The target is Stage V sporulation protein S.

Target sequence: MEVLKVATHSKPNAVAGALAGVLREKGVAEIQAIGAGAVNQAVKAIAIARGYVAPSGMDLVCVPTFSDVDIDGEVRTAVRFYVQPKK

Starting nanobody, numbered sequentially along the chain: EVQLVESGGGLVKPGGSLRLSCAASGFTVTTGMMAWFRQAPGKEREFVSAIFRDGGTSYADSVKGRFTISRDNAKNSLYLQMNSLRAEDTAVYYCAAFWTRRTSGTYEFSDVWGQGTLVTVSS

Co-folded model of the target and the binder:
């Protein structure tokens, strides 16, 4: 499963385009965001991508979870979004 | 250097047809998702249609059944065939491409936009 690592500086439209592509090809996508700014961009990207894929009969749901990651020897809490089509 | 250049806009009467072209350079049109957007005066830019790497397509409800997105890999170009045009289709139409690059342990998300081509649907 391809993990899209979103940062505070990520452009939501660009992330949404990549997300829509992954969802089309793999049927599911995973997004990782560390910190409030990155989470904001990830949520915006999911909302935008929904518009890109919904007209093709695909609507989206996401399940946020917490995950710990090691960044330069420090453990940081990330939010992971499991994004998939609504059944 | 990545560029998208739109052409084919113009004035057309309601019920008419136009075909927009978008020439890509610096990347291959199959690299990522490509899309058309439009922006009418005084309104926000809105999604029109997308074509994915695998050739699958998506259309906004307002254009479904009237517009057809396609690409020609040999000409490295994206197209939008617009039929049964209505006054509400009047807008500047933009071509866009989206892809992901991994650098320095992070994912970089790229979007590239053309300058737009004006479509006017008027009696």
């Amino acid at each position: 499963m391809e993990v899209l690592k979103v940062a505070t500086h990520s452009k939501p439209n660009a992330v949404a385009g990549a997300l829509a592509g992954v969802l089309r090809e793999k049927g599911v996508a995973e997004i990782q965001a560390i910190g409030a700014g990155a989470v904001n961009q990830a949520v915006k990207a999911i909302a935008i991508a929904r518009g890109y894929v919904a007209p093709s009969g695909m609507d989206l749901v996401c399940v946020p979870t917490f995950s710990d990651v090691d960044i330069d020897g420090e453990v940081r809490t990330a939010v992971r979004f499991y994004v998939q089509p609504k059944k | 250097e990545v560029q998208l250049v739109e052409s084919g806009g113009g004035l057309v009467k309601p019920g008419g047809s136009l075909r927009l072209s978008c020439a890509a350079s610096g990347f291959t049109v199959t690299t990522g998702m490509m899309a058309w957007f439009r922006q009418a005066p005084g309104k926000e830019r809105e999604f029109v249609s997308a074509i994915f790497r695998d050739g699958g397509t998506s259309y906004a409800d307002s254009v479904k059944g009237r517009f057809t997105i396609s690409r020609d890999n040999a000409k490295n170009s994206l197209y939008l065939q617009m039929n049964s045009l209505r006054a509400e289709d009047t807008a500047v139409y933009y071509c866009a491409a989206f892809w992901t690059r991994r650098t320095s342990g992070t994912y970089e998300f790229s979007d590239v936009w053309g300058q737009g081509t004006l479509v006017t649907v008027s009696s």

All structures and binding outcomes here are computed predictions, not measurements.

The first trial is Met33→Gln/Phe98→Thr/Thr100→Gly. In the starting binder, Met33 of CDR1 rests against target Tyr52, while in CDR3 Phe98 covers target Asn13 and Gly17, and Thr100 grazes target Ala18. Predicted affinity, with the start as reference, decreases sharply. The variant cannot be placed reliably on the target. Lost nonpolar contact is a plausible cause, though this trial cannot say at which position. The start remains the incumbent, the best design so far and the one the next trial builds on.

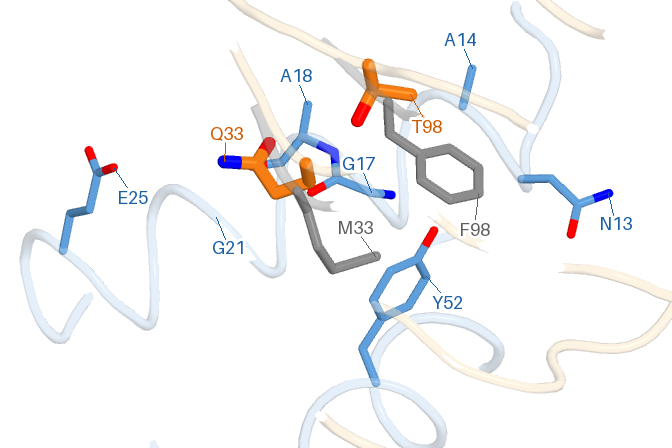
Phe98→Thr and Met33→Gln near target Asn13, Gly17 and Tyr52, with old side chains gray, new ones orange and target residues blue. In every panel, a dashed line is a polar contact in that particular model; the description keeps to bonds found in a majority of the models.

Phe109→Arg replaces a CDR3 ring that lies against target Leu4, Lys5 and Val6 and the helical Ala14, Val15 and Ala18. In the modelled complex, this is a strongly affinity-reducing change. No dependable binding arrangement emerges, probably because this largely nonpolar patch cannot compensate a charged side chain for the water it loses.

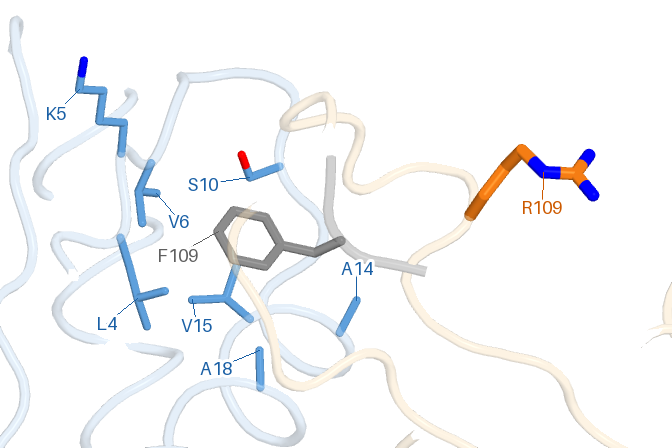
Phe109→Arg, overlaid on the earlier pose, near target Leu4, Val15 and Ala18.

Asp111→Tyr alters a CDR3 residue that forms a salt bridge with target Lys11 and touches target Ala14. Basically, the substitution pushes predicted binding far downward. The binder's position becomes uncertain. Tyrosine is neutral and much larger, so losing the charge pair and crowding the site are both reasonable explanations.

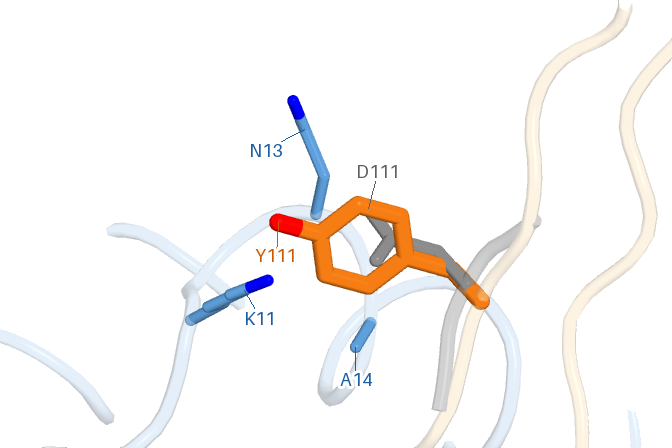
Asp111→Tyr, overlaid on the earlier pose, beside target Lys11 and Ala14.

Next comes Phe52→Thr/Tyr59→Arg/Asp111→Ser. In CDR2, Phe52 leans on target Ala20 and Arg24 and Tyr59 brushes target Pro55, while Asp111 in CDR3 pairs with target Lys11. Computed affinity falls steeply relative to the incumbent. There is no trustworthy pose to inspect. Removing either the Phe52 ring or the salt bridge could be costly, and the new arginine may contribute.

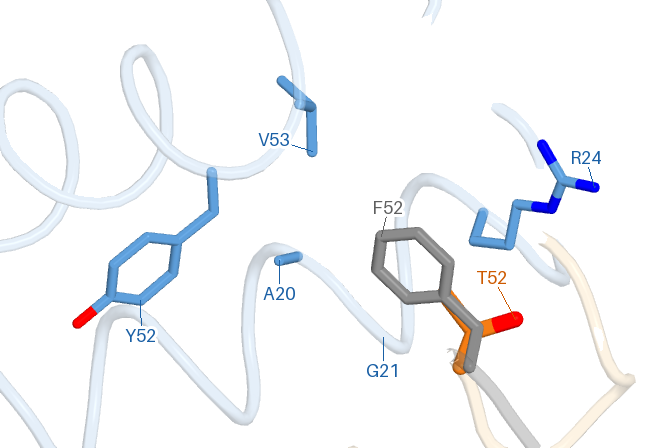
Phe52→Thr, overlaid on the earlier pose, near target Ala20 and Arg24.

Phe98→Thr is now tried alone, removing the ring that covers target Asn13 and Gly17. The change is predicted to be roughly affinity-neutral, and the incumbent stays. Thr98 contacts target Ala14 and Gly17, apparently an adequate exchange. This suggests that the first trial's loss involves the substitutions at binder position 33 or 100.

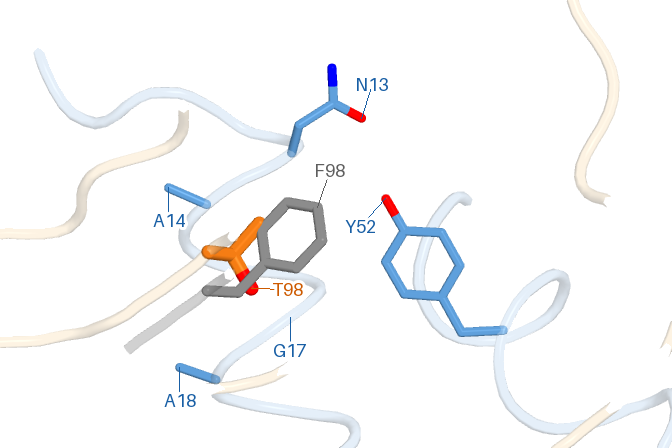
Phe98→Thr beside target Asn13, Ala14 and Gly17.

Met33→Ile/Asp54→Gln/Tyr59→Ser changes the methionine on target Tyr52, a CDR2 aspartate salt-bridged to target Arg24, and the tyrosine that skims target Pro55. Together they push modelled binding a long way down, leaving no well-defined complex. Glutamine lacks aspartate's charge and isoleucine lacks methionine's flexible reach, but their effects cannot be separated here.

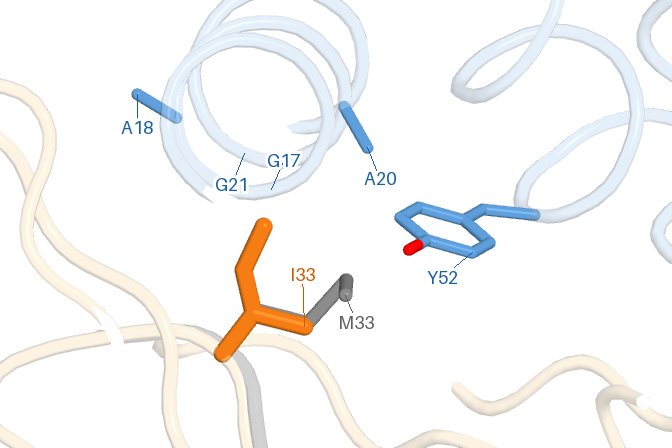
Met33→Ile, overlaid on the earlier pose, near target Gly17 and Tyr52.

Phe98→Ser puts a small polar residue in place of the ring over target Asn13 and Gly17. Against the incumbent, predicted affinity decreases, and the binder's placement is unreliable. Threonine is tolerated here and differs from serine by a methyl group, so that small piece of nonpolar surface may matter.

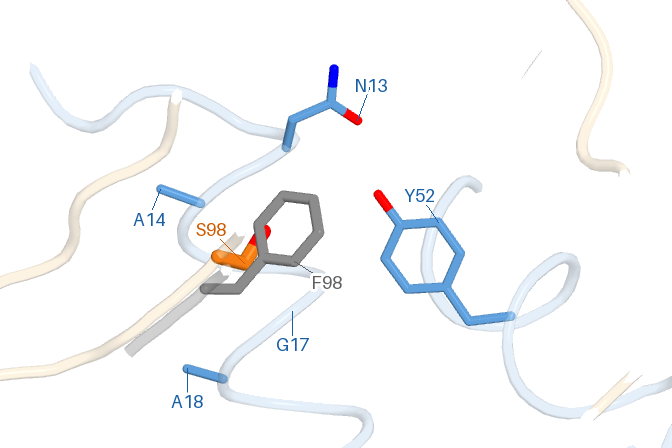
Phe98→Ser beside target Asn13, Ala14 and Gly17.

Asp111→Pro exchanges the binder's charged partner for target Lys11. It is modelled as a severely affinity-reducing change, with no clear docking geometry. Proline restricts the backbone, but since the very different tyrosine also fares badly, the missing negative charge is the simplest shared explanation.

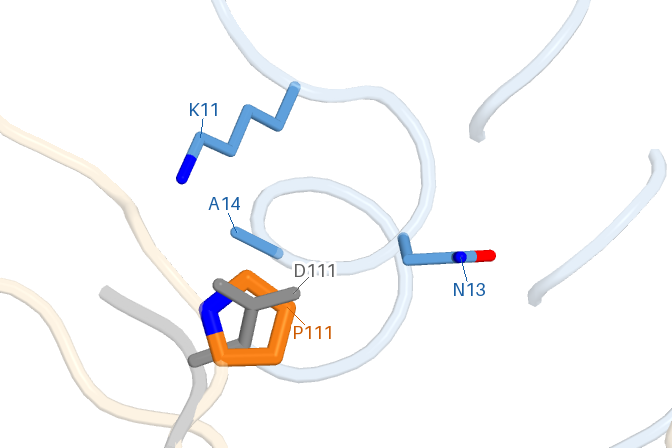
Asp111→Pro, overlaid on the earlier pose, beside target Lys11 and Ala14.

Arg53→Tyr/Phe98→Tyr/Phe109→Met involves a CDR2 arginine salt-bridged to target Glu25, the ring over target Gly17, and the ring against target Leu4 and Val15. The combination drives expected binding far downward. Its contacts cannot be read with confidence. The broken charge pair is one candidate cause, and altered CDR3 packing is another.

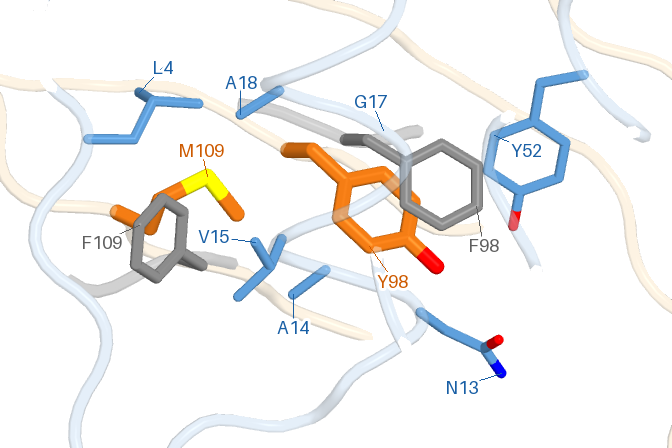
Phe109→Met and Phe98→Tyr near target Leu4, Val15 and Gly17.

Phe109→Pro trades the ring spanning the target's Leu4 strand and Val15 helix for a compact cyclic residue. Predicted affinity increases, and this variant becomes the incumbent. Pro109 keeps only the contact with target Val15, but its neighbors adjust. Binder Tyr107 gains a backbone hydrogen bond with target Val3 and shifts its packing from target Lys5 to Glu2, while binder Phe98 adds target Ala14. Proline may hold CDR3 in a shape that pairs better with the target's strand, outweighing the lost side-chain contact.

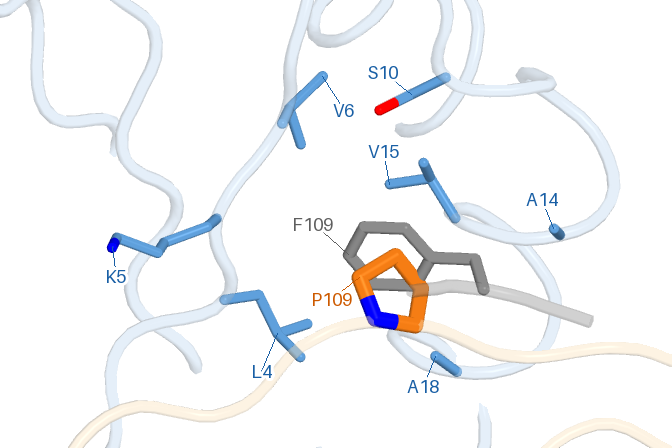
Phe109→Pro near target Leu4, Val15 and Ala18.

On this new background comes Arg53→Met/Tyr107→Asn/Pro109→Leu. Arg53 pairs with target Glu25, Tyr107 touches target Glu2 and bonds to the backbone of target Val3 and Lys5, and Pro109 meets target Val15. The set is computed to be strongly affinity-reducing. No convincing complex forms, perhaps because a salt bridge, an aromatic ring and the proline's restraint all disappear at once.

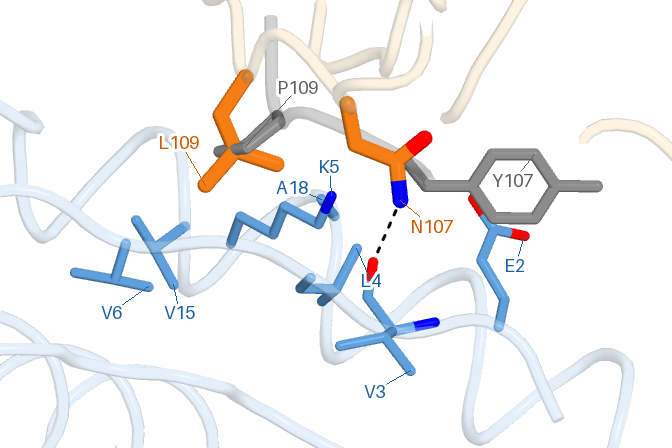
Pro109→Leu and Tyr107→Asn near target Glu2, Val3, Lys5 and Val15.

Tyr107→Phe removes only the hydroxyl from the CDR3 ring beside target Glu2. It moves predicted binding essentially nowhere and is not kept. Phe107 still touches target Glu2, adds target Leu4, and retains the hydrogen bonds to target Val3 and Lys5. Those bonds run between backbones, which probably explains why the hydroxyl is dispensable.

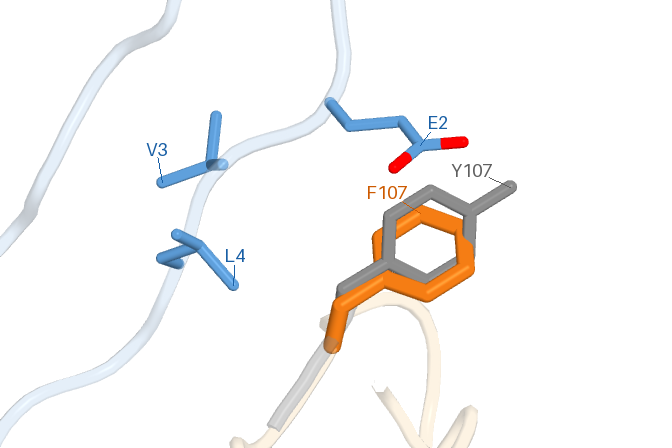
Tyr107→Phe beside target Glu2, Val3 and Leu4.

Asp54→Gln/Pro109→Tyr/Asp111→Tyr replaces the binder's partners for target Arg24, Val15 and Lys11, respectively. Modelled affinity drops far below the incumbent's, and the pose is unresolved. Asp111→Tyr is damaging alone in the starting design and might suffice here, although another lost charge and a bulky replacement for proline could add to it.

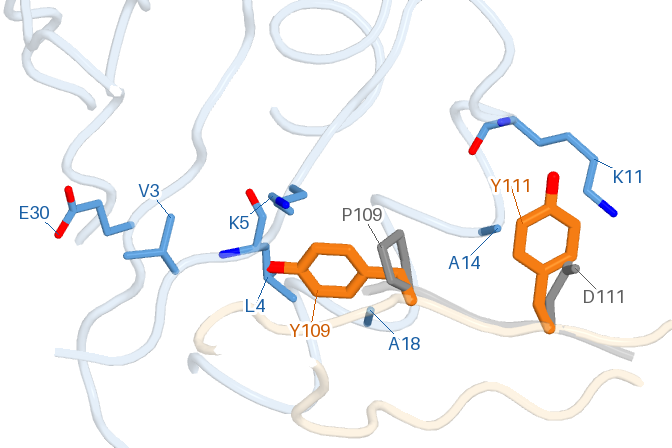
Pro109→Tyr and Asp111→Tyr, overlaid on the earlier pose, near target Leu4, Lys11 and Ala14.

Phe52→Arg changes the CDR2 ring that now lies over Ala20, Gly21 and Arg24 of the target's helix. The prediction is a heavily affinity-reducing change, without a reliable placement. Alanine and glycine leave a shallow surface suited to a flat ring. Arginine probably covers it poorly and also brings positive charge close to target Arg24.

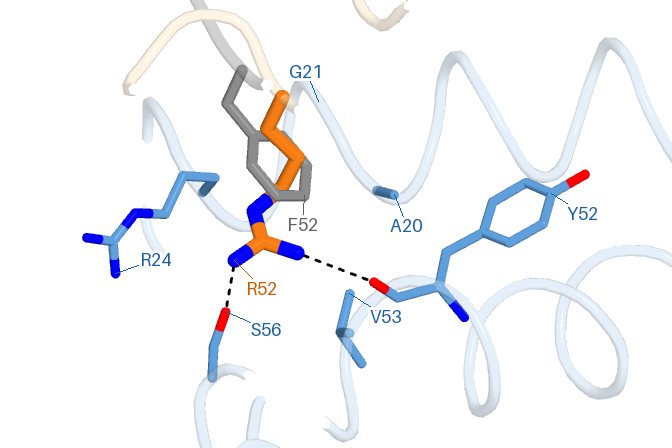
Phe52→Arg near target Ala20, Gly21 and Arg24.

Met33→Ser shortens the CDR1 side chain that reaches target Gly17 and Tyr52 in the incumbent. This sends computed binding steeply downward, and the binder finds no definite position. Serine is likely too short and polar to fill the space between those target residues.

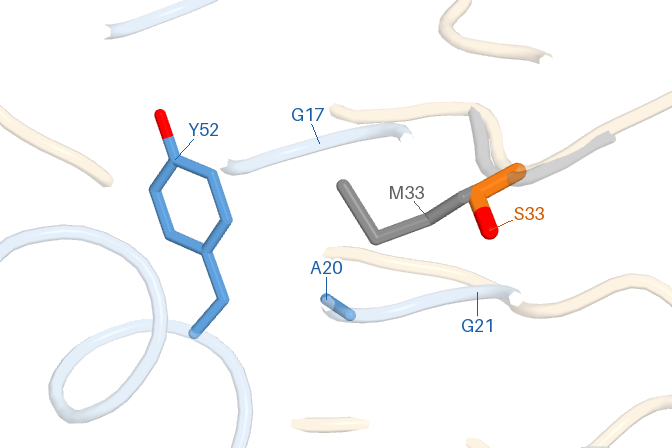
Met33→Ser, overlaid on the earlier pose, near target Gly17 and Tyr52.

Val29→Ser alters a CDR1 residue with no consistent target contact. Predicted affinity rises relative to the incumbent, and the substitution is carried forward alongside Pro109. Ser29 makes no consistent contact either. Elsewhere, binder Arg53 loses its packing against target Glu25, as does binder Phe98 against target Asn13. These contacts do not explain the gain.

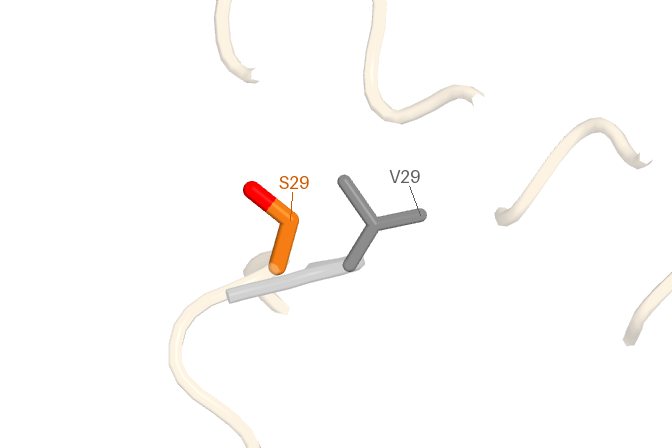
Val29→Ser, with no target residue near enough to draw.

Phe52→Ile swaps the ring, now against target Ala20, Arg24 and Val53, for a branched aliphatic side chain. In the modelled complex, this is a sharply affinity-reducing change, and no credible pose remains. With both isoleucine and arginine disfavored, the site seems to need phenylalanine's size or flatness as well as its nonpolar character.

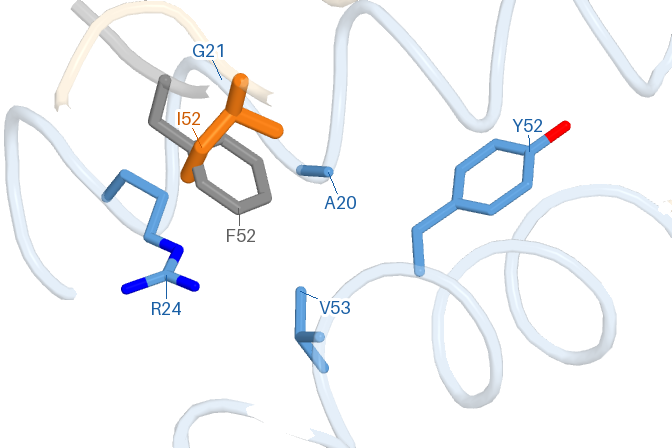
Phe52→Ile near target Ala20, Arg24 and Val53.

Phe98→Val replaces the ring that currently rests on target Ala14 and Gly17. Basically, it pushes predicted binding far downward. Yet Val98 keeps both contacts, and both it and binder Pro109 gain target Ala18, so the contacts leave the loss unexplained. The similarly shaped threonine is tolerated in the starting design, but the two trials differ in background as well as polarity.

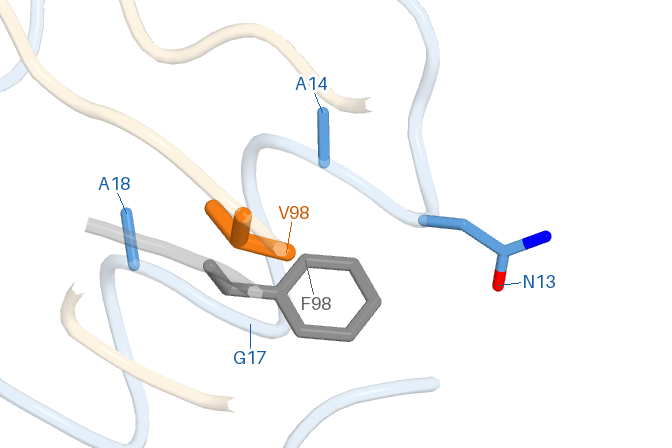
Phe98→Val beside target Ala14, Gly17 and Ala18.

Thr30→Ile/Thr31→Ile/Ser104→Gly changes two CDR1 residues and one in CDR3, none in regular contact with the target. Computed affinity increases, and the variant becomes the incumbent. The new residues also lack regular contacts, but binder Thr106 now meets target Val3. A shift in loop shape may be responsible, though no single substitution can take the credit.

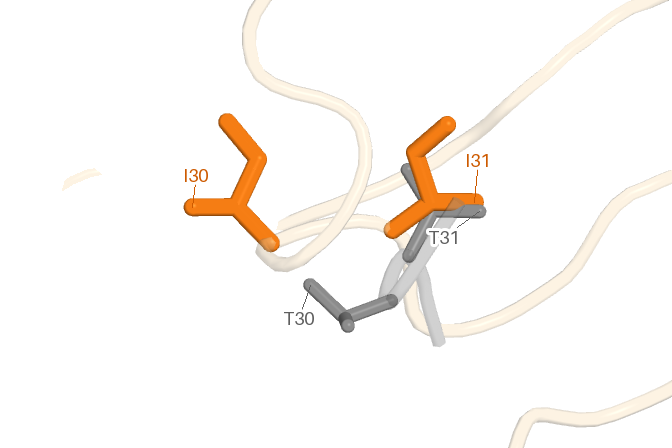
Thr30→Ile and Thr31→Ile, with the old binder overlaid on the new pose and no target residue near enough to draw.

The best design overall carries Val29→Ser/Thr30→Ile/Thr31→Ile/Ser104→Gly/Phe109→Pro. It is predicted to bind far better than the start, and its interface is modelled with confidence.

Final sequence: EVQLVESGGGLVKPGGSLRLSCAASGFTSIIGMMAWFRQAPGKEREFVSAIFRDGGTSYADSVKGRFTISRDNAKNSLYLQMNSLRAEDTAVYYCAAFWTRRTGGTYEPSDVWGQGTLVTVSS

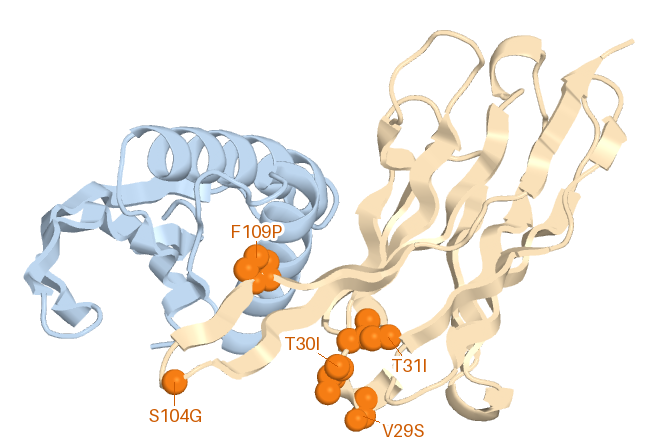
The whole final complex, with the target pale blue, the binder pale orange and side chains that differ from the start as orange spheres.

The predictions favor a binder that covers the target's helices with well-fitting nonpolar side chains. Binder Phe52 supplies a flat ring against target Ala20, Arg24 and Val53. Binder Met33 supplies a long, flexible side chain against target Tyr52, joined by the untested framework residues Phe37 and Phe47. Over target Ala14 and Gly17, phenylalanine is the safest choice at binder position 98, with threonine a match in the starting design.

Around this core, the favored designs pair opposite charges: binder Asp111 with target Lys11, binder Asp54 with target Arg24, and binder Arg53 with target Glu25. The evidence is firmest for Asp111, since the other two change only in combinations. Along the target's strand, the predictions favor proline at binder position 109 and backbone hydrogen bonds from position 107, where tyrosine and phenylalanine serve about equally.

The changes to avoid, on these predictions, are arginine at binder position 52 or 109, isoleucine at 52, serine at 33, serine or valine at 98, and loss of the acid at 111. Apart from Pro109, the computed gains come from loop positions outside the interface, with the nonpolar core and charge pairs left in place.